# Side-chain edits in a minibinder against a phasin domain-containing protein

The target was a phasin domain-containing protein from Massilia.

Target sequence: MSAATNAVPAEDIRPIHHPFSWVPNAKTDDVNAHFAALTFDVCNGVQTYLELVQSTDMALQANSLGSDVDPLLSRVDREQLLLLATAAVQMLGKQAFERADDLDNQARKATAMKKGAAR

Starting binder: DEERRFLLYVAGAIRGYASRYYPPDSPEMREARRLVDEIFREGSIDAAKKALRYLIRLIRERFARR

Predicted complex (target, then binder):
């Protein structure tokens, strides 16, 4: 049996701390590789936080119907993980905008150089 | 800016979680403080990711004990 099967709740959550775990040959100064790695880490981290919050909400719902399930997270933990997920997405969105803006500027510069050479 | 806000929330989350569930003199609380200090010293996403890895580990270890 694989370790993933025996630790299904834990094995379904990937570490968000492995920025190049799946871009191993990327150059360290490649901004697109860094952005891809950051995106991978943020998506995995946010997924982890949302799954933990959902598990807590399911336990709270079950308790409202008469069960006696110990929630994984306190109410404060749940709120802090949601705030953390929001902050991570906002930071990623800003970096995505900066990458898109940089690519657009590179395209404009390339077009301008082409027109200058044709003169 | 969004990066600074993210760093601040990570520092608050790991310190807050550790302080709720571990004694002030515990190895877990010492590691949380060290990781928070690293976030503020380096001001980097990489430091924040180390702290998040530790936070997830602490949460999972408590889940496994229940």
């Amino acid at each position: 049996m694989s370790a993933a099967t025996n630790a299904v709740p834990a094995e379904d959550i990937r570490p968000i701390h492995h920025p190049f775990s799946w871009v191993p040959n990327a150059k360290t100064d490649d901004v697109n590789a860094h952005f891809a790695a950051l995106t991978f880490d943020v998506c995995n981290g946010v997924q982890t936080y949302l799954e933990l919050v959902q598990s807590t909400d399911m336990a709270l719902q079950a308790n409202s119907l008469g069960s006696d399930v110990d929630p994984l997270l306190s109410r404060v933990d749940r709120e802090q993980l949601l705030l953390l997920a929001t902050a991570a997405v906002q930071m990623l969105g800003k970096q995505a905008f900066e990458r898109a803006d940089d690519l657009d500027n590179q395209a404009r510069k390339a077009t301008a150089m082409k027109k200058g050479a044709a003169r | 800016d969004e990066e600074r806000r993210f760093l601040l929330y990570v520092a608050g989350a790991i310190r807050g979680y550790a302080s709720r569930y571990y004694p002030p003199d515990s190895p877990e609380m010492r590691e949380a403080r060290r990781l928070v200090d690293e976030i503020f010293r380096e001001g980097s996403i990489d430091a924040a990711k180390k702290a998040l890895r530790y936070l997830i580990r602490l949460i999972r270890e408590r889940f496994a004990r229940r």

All structures and outcomes below were computed, and none was measured in an experiment.

## 1. Position 45

Changing I to V at position 45 of the starting binder was predicted to destabilize the complex. I45, in helix 3, had packed against target M91. The variant could not be placed reliably on the target, so weaker packing by the shorter valine is only a possible explanation. The starting design remained the template.

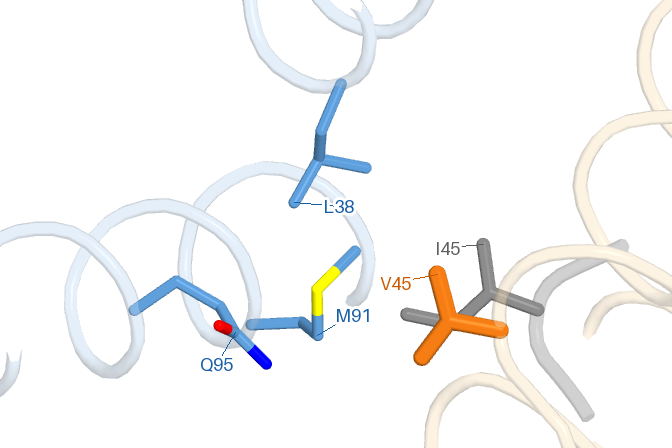
The I to V edit at binder position 45 near target L38, M91 and Q95, with the old side chain in gray, the new one in orange and target residues in blue. In every panel, a dashed line is a polar contact in that particular model; a bond that most other predictions lack is treated as absent in the text.

## 2. Position 49

With K to A at position 49, the binder was predicted to bind far more tightly. K49, in helix 3, had formed a salt bridge with target D41, whereas alanine only grazed target L38 and D41. Elsewhere, the binder's G12 backbone gained a hydrogen bond to target Q80, while a few packing contacts disappeared. Removing the long lysine may have let the helices settle more favorably. This design became the template.

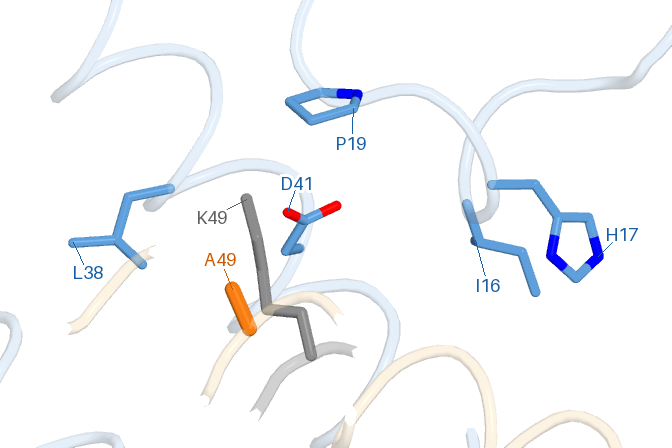
The K to A edit at binder position 49, with target L38, D41 and P19.

## 3. Positions 1 and 46

Together, D to Y at position 1 and D to H at position 46 were predicted to be strongly deleterious. The binder's N-terminal residue lost a marginal contact with target K94. In helix 3, H46 lay against target P19, whereas D46 had brushed target H34. These small changes did not explain so large a loss, and both edits were discarded.

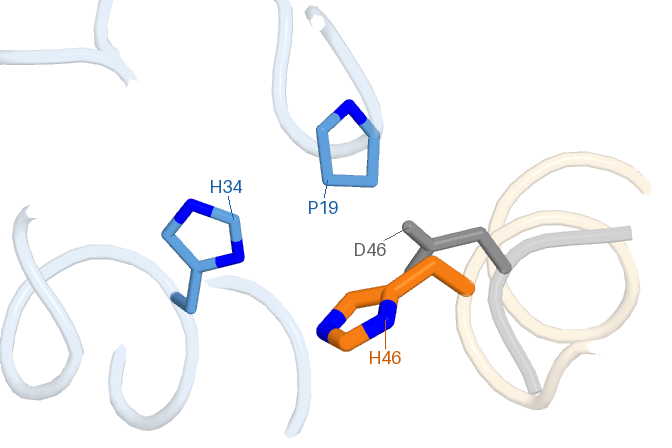
The D to H edit at binder position 46, with target P19 and H34.

## 4. Positions 29 and 63

The combination of M to R at position 29 and F to L at position 63 was predicted to stabilize the complex. Position 29, in helix 2, had no lasting target contact before or after. L63, in helix 3, met target L52 and L72 just as phenylalanine had. The contacts thus explained little, and neither edit could be credited alone. Both entered the template.

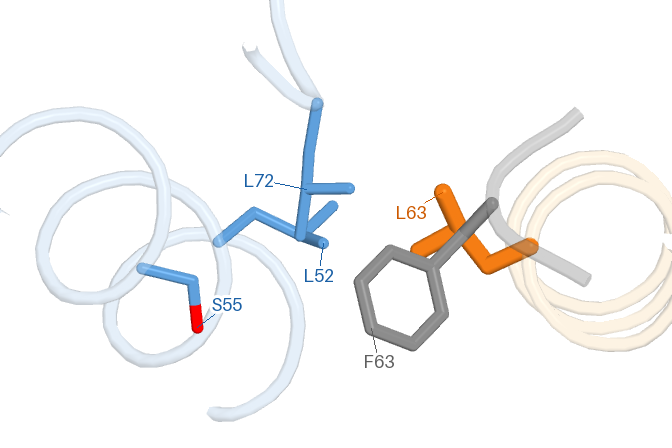
The F to L edit at binder position 63, with target L52, S55 and L72.

## 5. Position 6

The edit F to L at position 6 was predicted to destabilize the complex severely. From helix 1, F6 had covered a hydrophobic patch formed by target L84, A88 and M91. The leucine variant gave no dependable binding arrangement, suggesting that this patch needs the broader aromatic ring. The template kept F6.

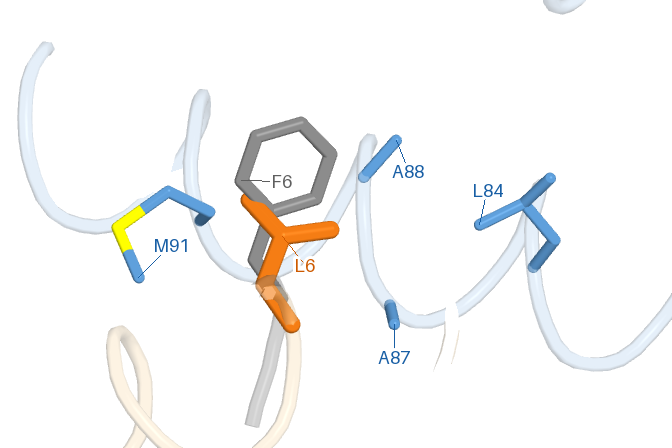
The F to L edit at binder position 6, with target L84, A87, A88 and M91.

## 6. Position 16

Introducing G to H at position 16 was predicted to be neutral. In helix 1, glycine had scarcely reached target Q80, whereas histidine rested against it and hydrogen-bonded to target D77. Binder R20, however, lost its hydrogen bond to Q80, so one polar interaction may simply have replaced another. The edit was not retained.

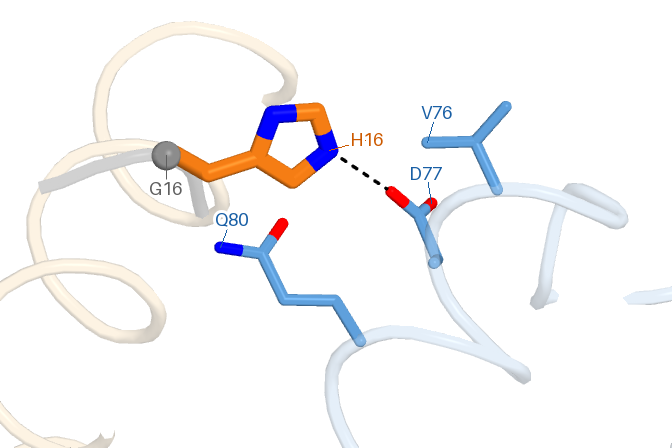
The G to H edit at binder position 16, with target V76, D77 and Q80.

## 7. Positions 9 and 59

A binder carrying Y to A at position 9 and I to M at position 59 was predicted to bind more tightly. In helix 1, Y9 had touched target L83, L84 and A87, while alanine kept only L84. In helix 3, M59 extended the packing from target L81 to T48 and L52, plausibly through its longer, flexible side chain. Binder R62 also gained contact with target L72. The two contributions could not be separated, and both edits joined the template.

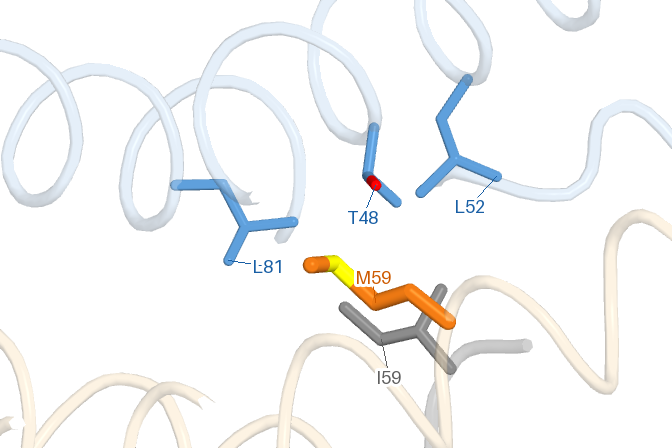
The I to M edit at binder position 59, with target T48, L52 and L81.

## 8. Positions 53 and 66

Pairing R to E at position 53 with R to Q at position 66 was predicted to be deleterious. R53, in helix 3, had formed a salt bridge with target D41, while glutamate, which shares that residue's charge, lay against target H17 instead. Binder E3 also lost its salt bridge with target K94. These losses may have outweighed the new contacts of the binder's C-terminal Q66 with target L72 and the D70 backbone. Neither edit was kept.

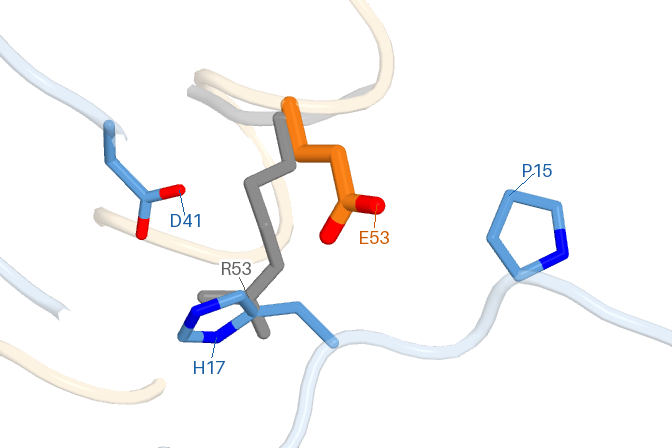
The R to E edit at binder position 53, with target P15, H17 and D41.

## 9. Positions 5 and 59

Binding was predicted to be much weaker with R to Y at position 5 and M to Y at position 59. R5, in helix 1, had only skirted target A87 and Q90, while M59 had fitted among target T48, L52 and L81. A rigid ring might crowd that site, but the variant's placement was too uncertain to implicate either tyrosine. The template was unchanged.

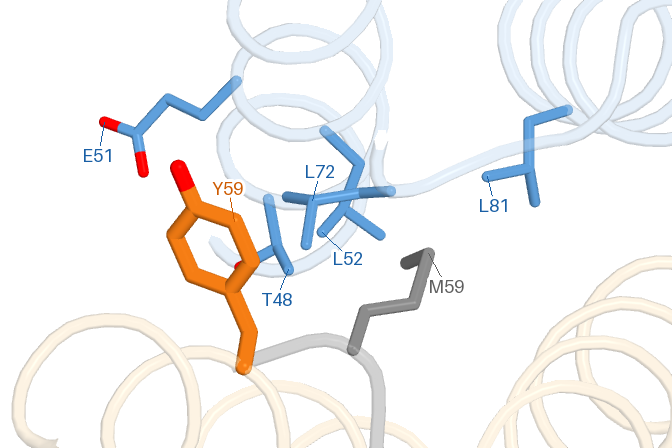
The M to Y edit at binder position 59, with target T48, L52 and L81.

## 10. Position 9

The single edit A to I at position 9 was predicted to weaken binding. Isoleucine reached target L83, L84 and A87, as the original tyrosine had, but binder E2 lost contact with target M91. Extra bulk here may hinder the seating of helix 1, despite adding hydrophobic contact. A9 stayed in the template.

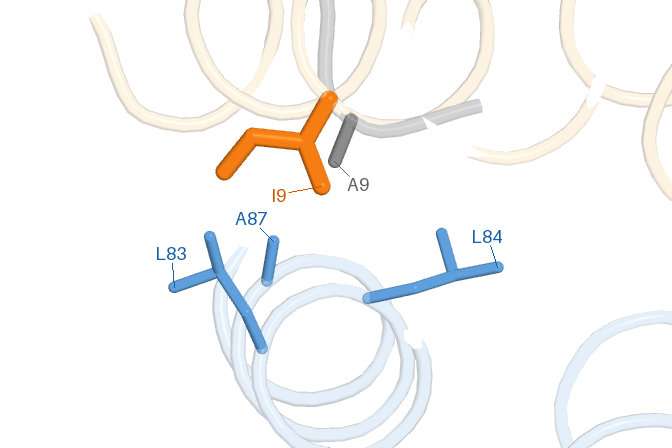
The A to I edit at binder position 9, with target L83, L84 and A87.

## 11. Positions 46 and 62

Combining D to T at position 46 with R to W at position 62 was predicted to destabilize the complex greatly. D46 had hydrogen-bonded to target H34. R62, late in helix 3, had formed a salt bridge with target D70 and both packed against target L72 and hydrogen-bonded to its backbone. Neither replacement held a steady contact, and a new salt bridge from binder R66 to D70 apparently did not compensate. Both edits were dropped.

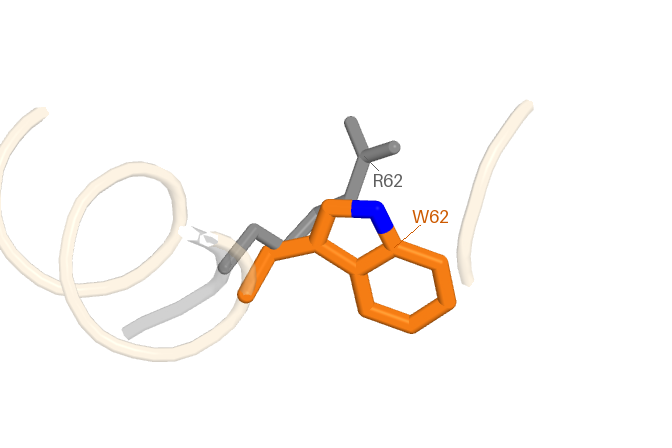
The R to W edit at binder position 62, with the old binder laid onto the new pose and no target residue close enough to be drawn.

## 12. Positions 52 and 60

The edits L to I at position 52 and R to H at position 60, both in helix 3, were predicted to be highly deleterious. Binder L52 had rested on target D41, whereas isoleucine just grazed target Y49. R60 had hydrogen-bonded to target T48 and formed a salt bridge with target E51. Histidine, shorter and mostly uncharged, kept neither bond. Either edit could have caused the loss, and neither was adopted.

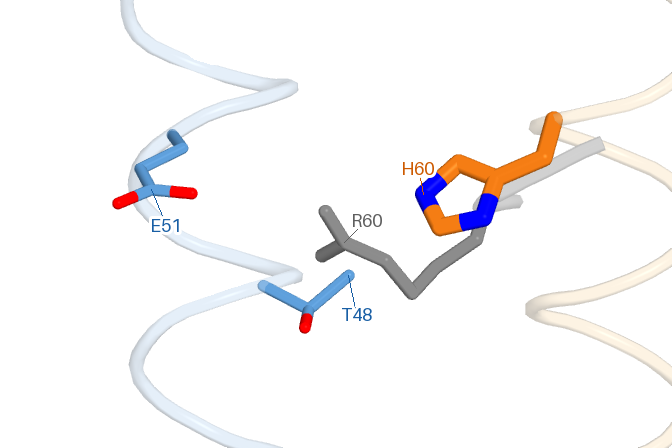
The R to H edit at binder position 60, with target T48 and E51.

## 13. Positions 3 and 59

With E to L at position 3 and M to I at position 59, the binder was predicted to bind far more weakly. Leucine removed the helix 1 salt bridge to target K94, though also a close approach to the like-charged target E98. I59 retained only target L81. The binder shifted, and its F6 and A13 both lost target L84, suggesting disruption beyond the edited sites. The template stood.

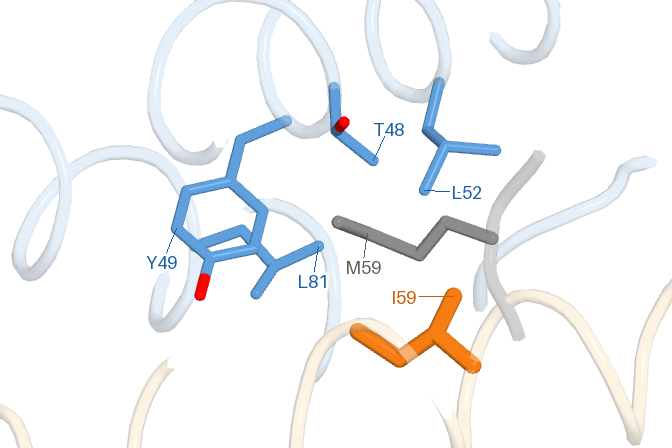
The M to I edit at binder position 59, with target T48, Y49, L52 and L81.

## 14. Position 62

On its own, R to G at position 62 was predicted to destabilize the complex sharply. Glycine lost every interaction with target D70 and L72, although binder L63 picked up contact with L72. Glycine can loosen a helix, but tryptophan had also lost these contacts in trial 11, pointing to arginine's charge and hydrogen bonding. R62 was retained.

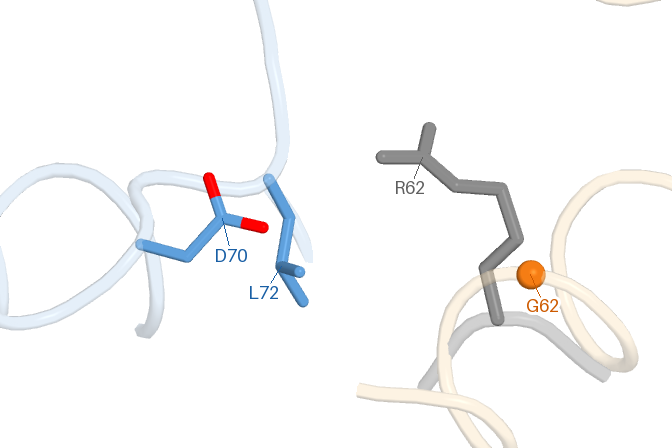
The R to G edit at binder position 62, with target D70 and L72.

## 15. Position 38

The edit E to N at position 38 was predicted to leave binding essentially unchanged. Neither side chain at this helix 2 site engaged the target consistently, which probably explains the tolerance. Binder R66 gained a hydrogen bond to the target D70 backbone without evident benefit. The edit was not carried forward.

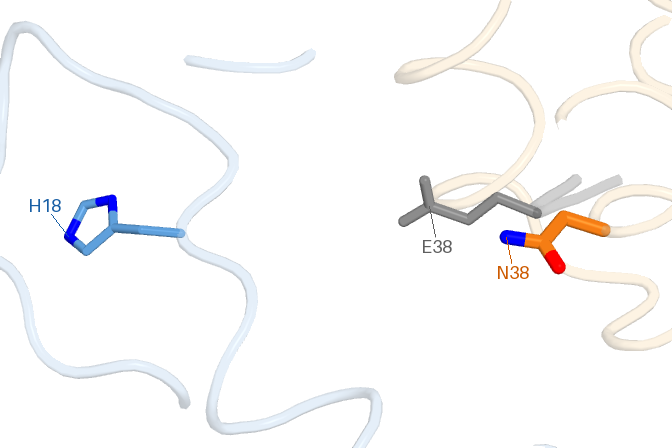
The E to N edit at binder position 38, with target H18.

## 16. Positions 5 and 46

Taken together, R to K at position 5 and D to M at position 46 were predicted to be neutral. K5 preserved the positive charge and a faint contact with target A87. M46 gave up the hydrogen bond to target H34, suggesting that this bond was dispensable and that its loss was not the main cause in trial 11. The template was kept.

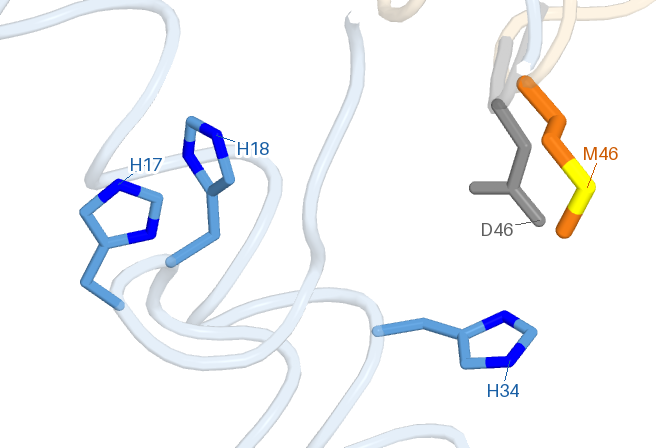
The D to M edit at binder position 46, with target H17, H18 and H34.

## What the predictions favor

The best design came from trial 7 and was predicted to bind far more tightly than the starting binder, with a confidently modelled interface. It carried Y to A at position 9, M to R at position 29, K to A at position 49, I to M at position 59 and F to L at position 63.

Final binder: DEERRFLLAVAGAIRGYASRYYPPDSPERREARRLVDEIFREGSIDAAAKALRYLIRLMRERLARR

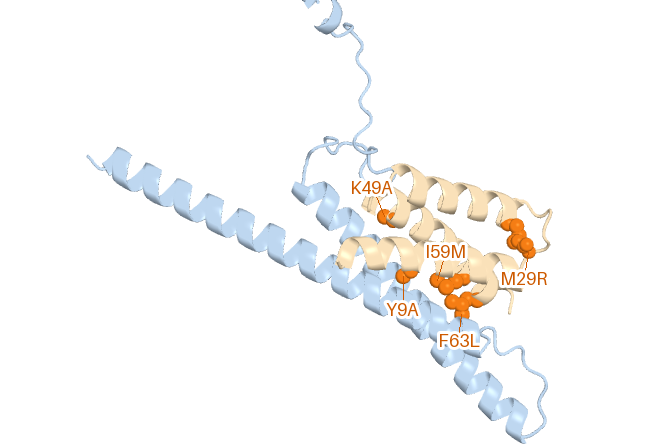
The whole final complex, with the target in pale blue, the binder in pale orange and the side chains that differ from the start as orange spheres.

Helices 1 and 3 carried the modelled interface. The predictions favor aromatic F6 against target L84, A88 and M91, I45 against target L38 and M91, and alanine at binder positions 9 and 49. They also favor flexible M59 against target T48, L52 and L81, although that position was never edited alone.

Among the binder's charged residues, R62 at the target's D70 and L72 loop had the clearest support. Paired edits also suggested keeping binder R53 opposite target D41, R60 opposite target E51 and E3 opposite target K94. Binder R20 and Y21 engaged target D77 but were not varied.

The predictions argue against shrinking binder F6 or I45, adding bulk at position 9, restoring lysine at position 49 or removing R62. Additional contacts alone did not ensure a better predicted complex.